Ranking point mutations in a minibinder against an O-methyltransferase domain-containing protein

The target was an O-methyltransferase domain-containing protein from Pentapetalae.

Target sequence: MAPWQEIGRSINEGGIAFDKVHGESIWEKASNDPEFNKLFNTGMASVTKTILDAILCGYKEGFSKLQGTLVDVGGGIGRAVAKIVEAHPHIKGINFDLPHVVETAPVFPNVTHVGGDMFKEIPYADTVIIKSVLHDWEDEDCLKILKNCQKAISKTKGKVIIVDIVLYPEDKGLYEETKLGCDLLMMASCGGKERTQHEWNKLLKDAGFASHNIITIPAFVSIIEAFPLEN

Starting minibinder sequence: SMTEEEVVFRLQLLKDFATFFLDLVEALAGSEEPQDIMIINMFKEESNIAKRNAEELEKMKDAPIVKKLVREIRELVERINSH

In silico complex, binder last:
Amino acid sequence: MAPWQEIGRSINEGGIAFDKVHGESIWEKASNDPEFNKLFNTGMASVTKTILDAILCGYKEGFSKLQGTLVDVGGGIGRAVAKIVEAHPHIKGINFDLPHVVETAPVFPNVTHVGGDMFKEIPYADTVIIKSVLHDWEDEDCLKILKNCQKAISKTKGKVIIVDIVLYPEDKGLYEETKLGCDLLMMASCGGKERTQHEWNKLLKDAGFASHNIITIPAFVSIIEAFPLEN
Amino acid sequence: SMTEEEVVFRLQLLKDFATFFLDLVEALAGSEEPQDIMIINMFKEESNIAKRNAEELEKMKDAPIVKKLVREIRELVERINSH
């Protein structure tokens, strides 16, 4: 059960999309109504599956070029990294989450489950992927996580792949409205903070990445490739 | 310049959201509670945005699968708005 955090959010002020009051109402309803909660979770699971398929489609060339190990930080029971390594069998997957989460994880081909705390230490790997995690955390905590991601790839000069929402406030097209409206669904599972491309740029620069690249995929999330300082 | 595959993925997401909104609206249908009415109205607004997005995507690719998905989304949104 994630804490409810609606601070600083002004997504729906004067707009059509969800606002924090409406987000709190849906969370409150789900918390108090077991049948509504079941429908909500079923719908979220369906959307999450479709997003993962879109990631595999949109980042196909990126995954095909990876070598060695890929650690999924905050990967839950490992379904995302399992699907990635199934589609790209040259990759060896590591699913990383809290010990009690990975304890219940199924066995997947070419995936190793590792329990730990992403704020303390992330397993060494050639590449880190971190999907739908950083939006749950304020900048201070994201810096801690991202610095640990950099340490995890420090031996191979790899990259960190972030999968999260990137907002473009200057682009008020229909797709931006849909991103804002659909953020409630992602926040309902985690409580969230959506970041603009400028906020992502600042966060990654403050974390010490040398550069980054934002890749649009056919979903409401984007892929951010972050590259460490070269030796 | 999206590919047909990218348009189809975006439409599938919009359909997933519309299906999800419909299920939740139907679960709350007939409630007189102000909170439930507010939630229903919010999903109506979100579904109308999803429909507009689907119609814009249809303009980008004129393919049978695209037309089918947009029709399905329109039908879901109409059902949502009927509540």
């Amino acid at each position: 059960m994630a804490p409810w955090q609606e601070i600083g959010r002004s997504i729906n002020e004067g707009g059509i999309a969800f606002d924090k009051v409406h987000g709190e109402s849906i969370w409150e309803k789900a918390s108090n109504d077991p049948e509504f909660n079941k429908l909500f979770n079923t719908g979220m699971a369906s959307v999450t599956k479709t997003i993962l398929d879109a990631i595999l489609c949109g980042y196909k060339e990126g995954f095909s070029k990876l070598q060695g190990t890929l650690v999924d930080v905050g990967g839950g029971i490992g379904r995302a990294v399992a699907k990635i390594v199934e589609a790209h069998p040259h990759i060896k997957g590591i699913n990383f989450d809290l010990p009690h989460v990975v304890e219940t994880a199924p066995v997947f081909p070419n995936v190793t489950h590792v329990g730990g705390d992403m704020f303390k230490e992330i397993p060494y790997a050639d590449t880190v992927i971190i999907k739908s995690v950083l939006h749950d955390w304020e900048d201070e905590d994201c810096l801690k996580i991202l610095k640990n991601c950099q340490k995890a790839i420090s031996k191979t000069k790899g990259k960190v792949i972030i999968v999260d929402i990137v907002l473009y406030p200057e682009d008020k097209g229909l797709y931006e409205e849909t991103k804002l409206g659909c953020d409630l669904l992602m926040m309902a599972s985690c409580g969230g903070k959506e970041r603009t491309q400028h906020e992502w740029n600042k966060l990654l620069k403050d974390a010490g990445f040398a550069s980054h690249n934002i890749i649009t995929i056919p979903a409401f999330v984007s892929i951010i490739e972050a590259f460490p300082l070269e030796n | 310049s999206m590919t047909e595959e990218e348009v189809v993925f975006r439409l599938q997401l919009l359909k997933d959201f519309a299906t999800f909104f419909l299920d939740l609206v139907e679960a709350l249908a007939g409630s007189e509670e102000p909170q439930d009415i507010m939630i229903i109205n919010m999903f109506k607004e979100e579904s109308n945005i999803a429909k507009r997005n689907a119609e814009e995507l249809e303009k980008m690719k004129d393919a049978p699968i695209v037309k089918k998905l947009v029709r399905e989304i329109r039908e879901l949104v109409e059902r949502i708005n009927s509540h």

All structures and mutation effects were computed, not measured by experiment.

Per the model, A27H probably enhanced recognition of the target by a large margin. The alanine, in the binder's first helix, had only grazed target L39. Histidine reached target D33, E35, F36 and L39 and formed a hydrogen bond with D33. Its ring likely suited this underused patch by covering nonpolar surface while offering a polar partner to an acidic neighbor. The variant became the parent sequence, the basis for further mutations and comparisons.

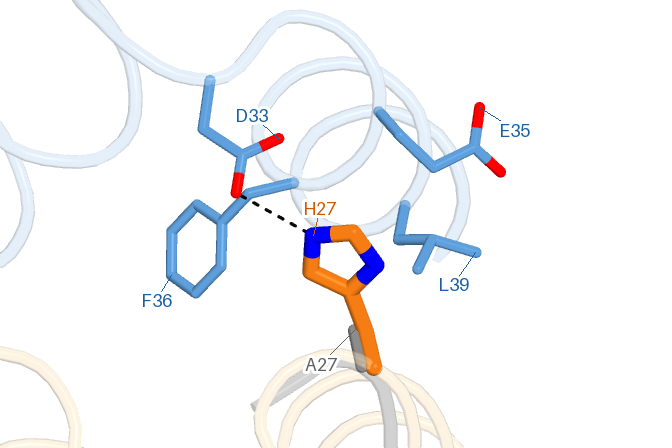
A27H, with the old side chain in gray, the new one in orange and target D33, E35, F36 and L39 in blue. Throughout, dashed lines are the polar contacts of just the one model drawn; only those that persist from model to model count as bonds in the text.

With F20I, predicted binding remained about level with the parent sequence. The first-helix phenylalanine had rested against target F40, G43, M44 and L184, of which isoleucine kept only G43 and M44. A smaller hydrophobic side chain apparently sufficed, but it offered no advantage, and F20 stayed.

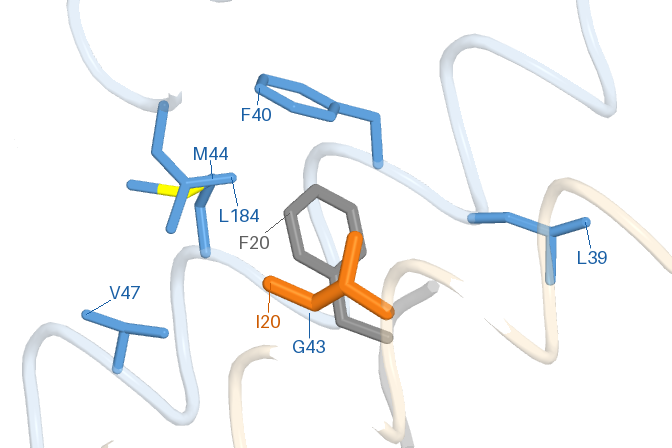
F20I with target L39, F40, G43, M44, V47 and L184.

In silico, the R10I variant's affinity declined relative to the parent sequence. Arginine, in the first helix, had formed a salt bridge with target E177 and a hydrogen bond to the backbone of target I217. Isoleucine made neither, although it kept target P218 and reached Y175. The lost polar bonds were not necessarily the cause, since isoleucine branches close to the backbone and may have fitted this helical site poorly. R10 was retained.

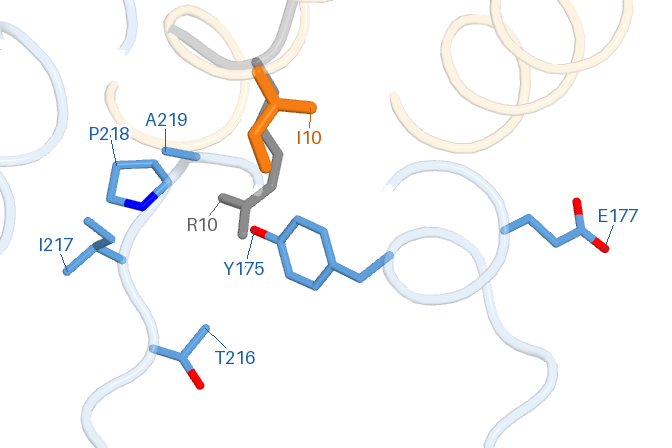
R10I with target Y175, E177, I217 and P218.

L24I was expected to leave the complex about as stable as before. Both isomers, at this first-helix position, lay against target F36, L39 and F40. That hydrophobic patch seemed indifferent to where the side chain branched, and the mutation was not carried forward.

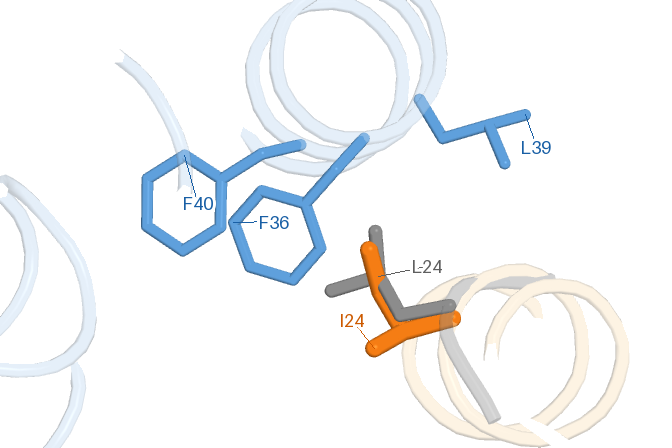
L24I beside target F36, L39 and F40.

According to the model, F9I probably improved recognition of the target. Phenylalanine, early in the first helix, had touched target D53, A54, C57 and P218, and isoleucine kept all but D53. Nearby, binder Q12 gained contact with target T50, and binder D16 with target S46. The more compact side chain may have let the helix settle better against the target. F9I joined A27H in the parent sequence.

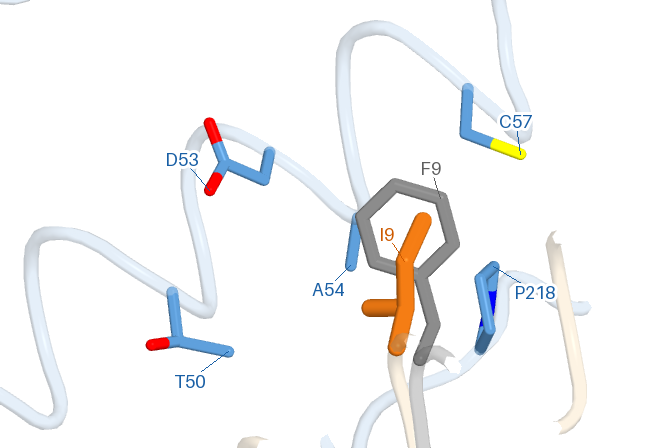
F9I with target T50, D53, A54, C57 and P218.

For I39L, computed binding was essentially unchanged from the parent sequence. Isoleucine, in the binder's second helix, had contacted target I26 and K29, and leucine added S25 and F36. The wider footprint brought no clear benefit, a reminder that extra contacts need not make a better interface. I39 was kept.

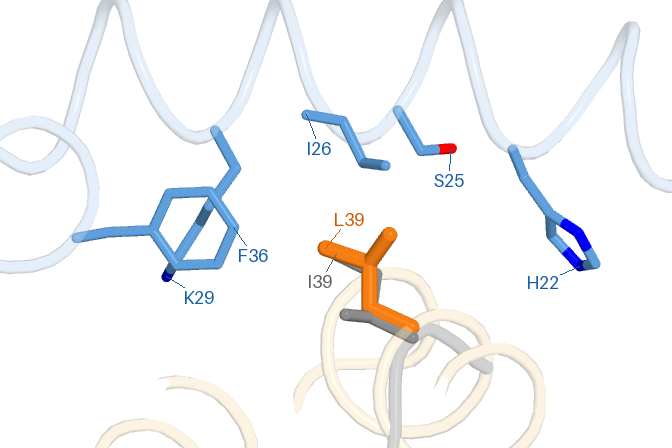
I39L with target H22, S25, I26, K29 and F36.

The L24M variant's modelled affinity was on par with that of the parent sequence. Flexible methionine met target F36, L39 and F40, just as leucine had. As with isoleucine, this suggested that hydrophobic coverage mattered more here than exact shape. The parent sequence kept its leucine.

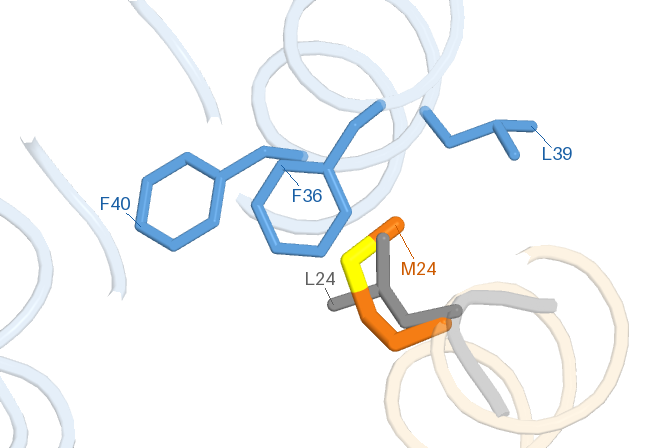
L24M beside target F36, L39 and F40.

E46M was predicted to neither strengthen nor weaken the complex appreciably. The second-helix glutamate had touched target L180 and sat close to the like charge of target D183. Methionine removed that pairing and lay against target L180, L184 and M187, while binder F43 lost contact with target I26. The exchange looked chemically favorable, and the contacts did not clearly explain the lack of a gain. It was not adopted.

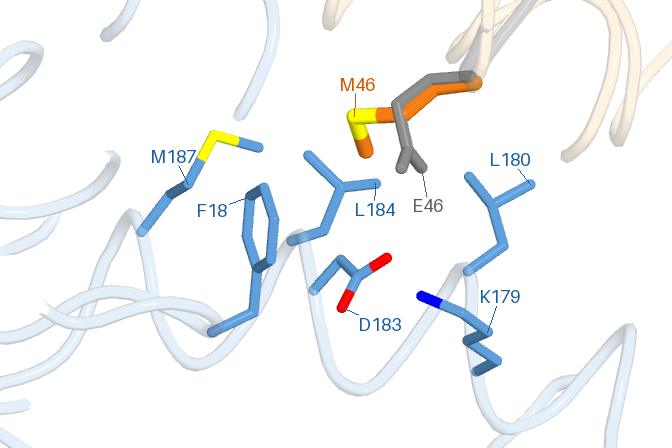
E46M with target L180, D183, L184 and M187.

Per the model, F20K probably impaired recognition of the target. Lysine still reached target F40, G43 and M44 but lost the ring's contacts with L184 and M187. Because isoleucine had also shortened the reach of this position without penalty, the likelier cost was placing a charge in hydrophobic surroundings with no partner to offset it. F20 again stayed.

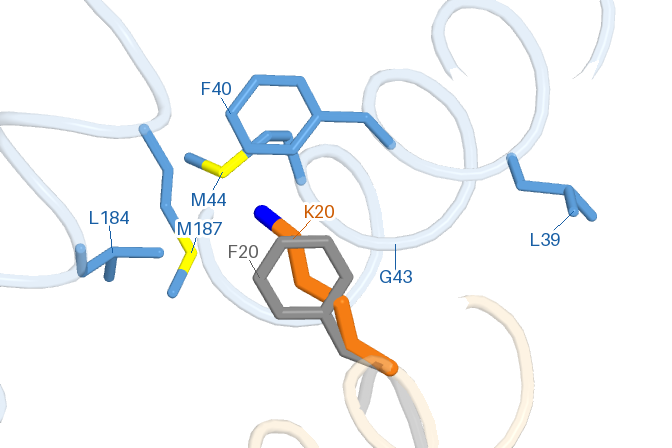
F20K with target F40, G43, M44, L184 and M187.

After L24Y, predicted binding held at about the level of the parent sequence. Tyrosine kept target F36 and L39, gave up F40 and formed a hydrogen bond with H22. Among other changes, the salt bridge between binder D36 and target K29 disappeared. Gains and losses may have cancelled, and the variant was set aside.

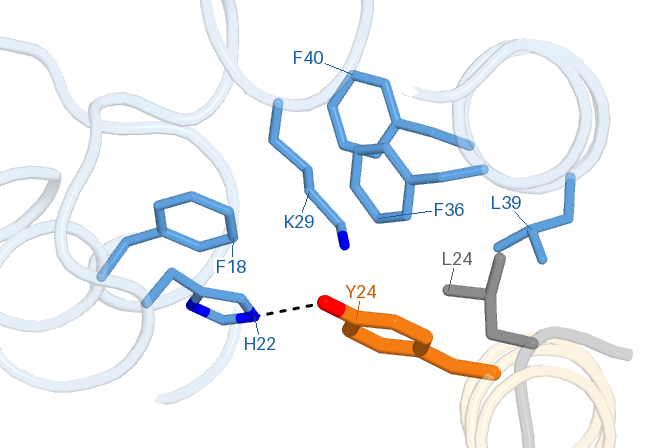
L24Y with target H22, K29, F36, L39 and F40.

In silico, the M38R variant's affinity roughly matched that of the parent sequence. Methionine, in the second helix, had leaned on target H22, whereas arginine found no lasting partner. The H22 contact from this position therefore seemed to contribute little. M38 remained.

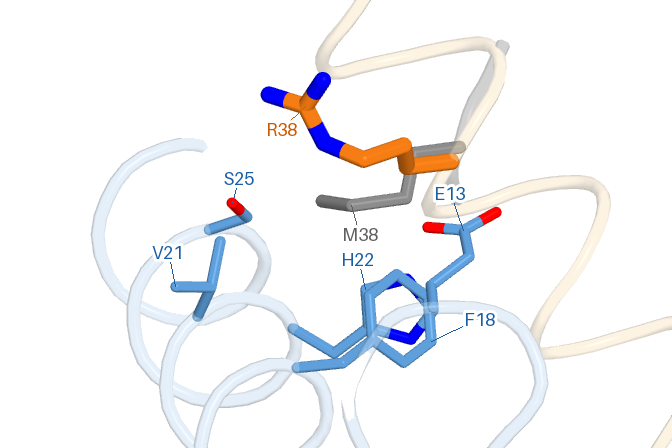
M38R with target E13, F18, V21, H22 and S25.

R52Q was expected to leave the strength of the complex unchanged. In the parent sequence, this second-helix arginine made no persistent contact with the target, and neither did the glutamine that replaced it. There was apparently little to gain or lose, and R52 was left in place.

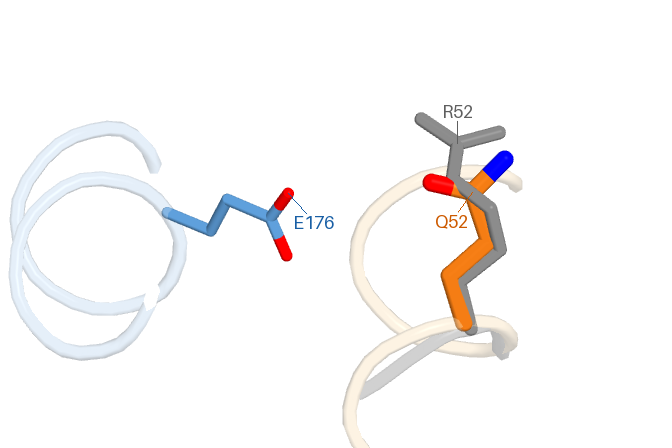
R52Q with target E176.

By the model's estimate, E46L probably left recognition of the target intact. Leucine gave up the glutamate's contacts with target L180 and D183 and touched only G181. Like methionine, it removed the negative charge near D183 without benefit, suggesting that this repulsion was not a major limitation. E46 was retained.

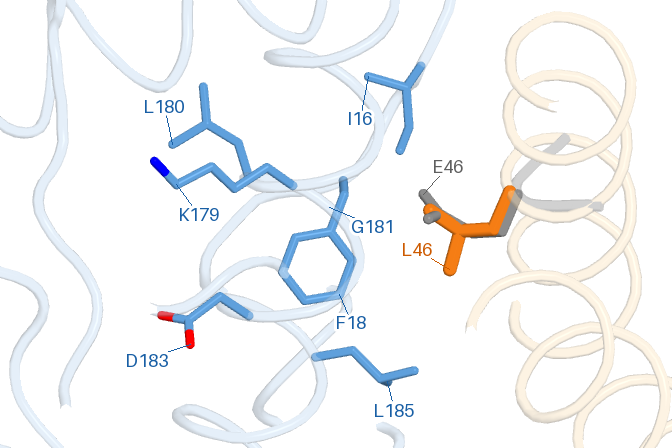
E46L with target K179, L180, G181 and D183.

With I49K, computed binding stayed close to that of the parent sequence. The second-helix isoleucine had rested on target K179, while lysine instead formed a salt bridge with target D183. Charged groups must shed water to pair, which may explain why the trade came out even. The mutation was not kept.

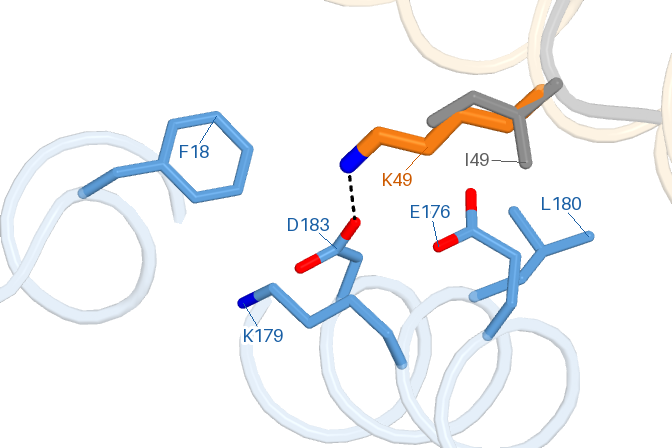
I49K with target E176, K179, L180 and D183.

The R10L variant's predicted affinity was comparable to that of the parent sequence. Leucine lost the arginine's polar bonds to target E177 and I217 but lay against Y175, P218 and A219, so those bonds appeared replaceable. Leucine generally suits helices better than isoleucine and here also reached A219, either of which might explain the contrast with R10I. That comparison was imperfect, however, because R10I had been tested without F9I. R10 stayed.

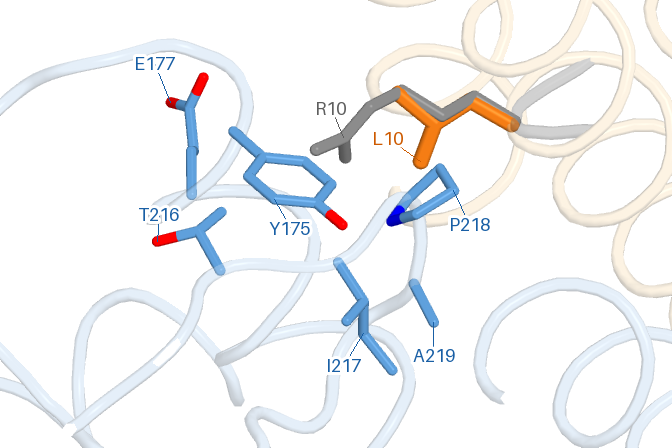
R10L with target Y175, E177, I217, P218 and A219.

L28D was expected to make little difference to the stability of the complex. Leucine, late in the first helix, had touched target F36. Aspartate exchanged that contact for a salt bridge with target K29, but also came close to the negative charge of target D33. The attraction may have been offset by repulsion and lost hydrophobic contact, and L28 was retained.

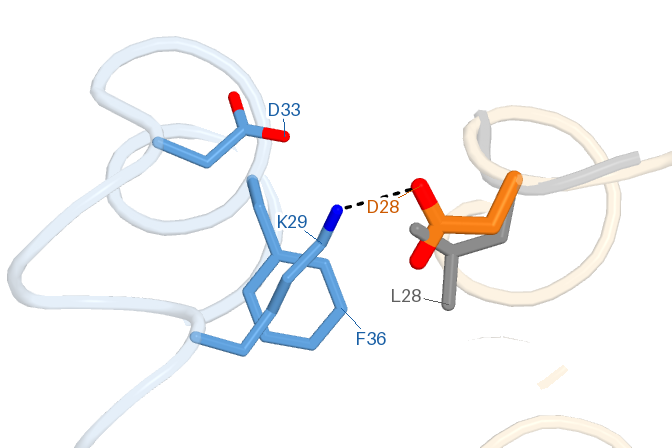
L28D with target K29, D33 and F36.

Per the model, E6A probably preserved recognition of the target. Glutamate and alanine, near the start of the first helix, both touched target P218, which suggested that the acidic group added little. The parent sequence was left as it was.

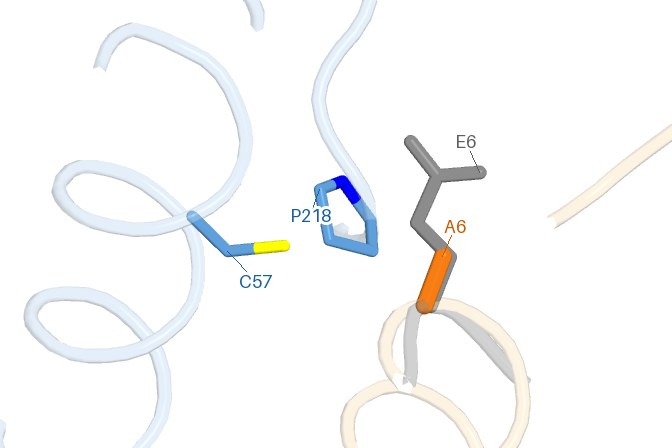
E6A with target C57 and P218.

The best design overall carried A27H and F9I. It was predicted to bind far better than the starting sequence, and its interface was modelled with confidence.

Final sequence: SMTEEEVVIRLQLLKDFATFFLDLVEHLAGSEEPQDIMIINMFKEESNIAKRNAEELEKMKDAPIVKKLVREIRELVERINSH

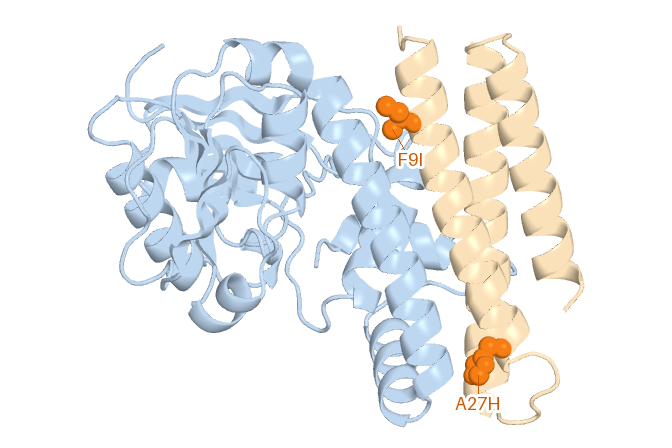
The final complex, with the target in pale blue, the binder in pale orange and the side chains introduced by F9I and A27H as orange spheres.

For this target, the predictions favored a first helix with a hydrophobic face and a few well-placed polar groups. The clearest preferences were histidine over alanine at binder position 27, reaching target D33, E35, F36 and L39, and isoleucine over phenylalanine at position 9, against target A54, C57 and P218. Position 20 called for a hydrophobic side chain over target G43 and M44, either phenylalanine or isoleucine. Position 24 accepted leucine, isoleucine, methionine or tyrosine, and position 10 accepted arginine or leucine. Binder L13, D16 and F17 lined the same face, while D36, M42 and F43 engaged the target from the second helix, although none of these was tested by mutation.

The substitutions to avoid, by these predictions, were lysine at binder position 20 and isoleucine at position 10. New salt bridges from positions 28 and 49, removal of the charge at 46 and the other second-helix mutations offered no clear advantage. The modelled gains seemed to come from matching side-chain size and chemistry to the target surface along the first helix.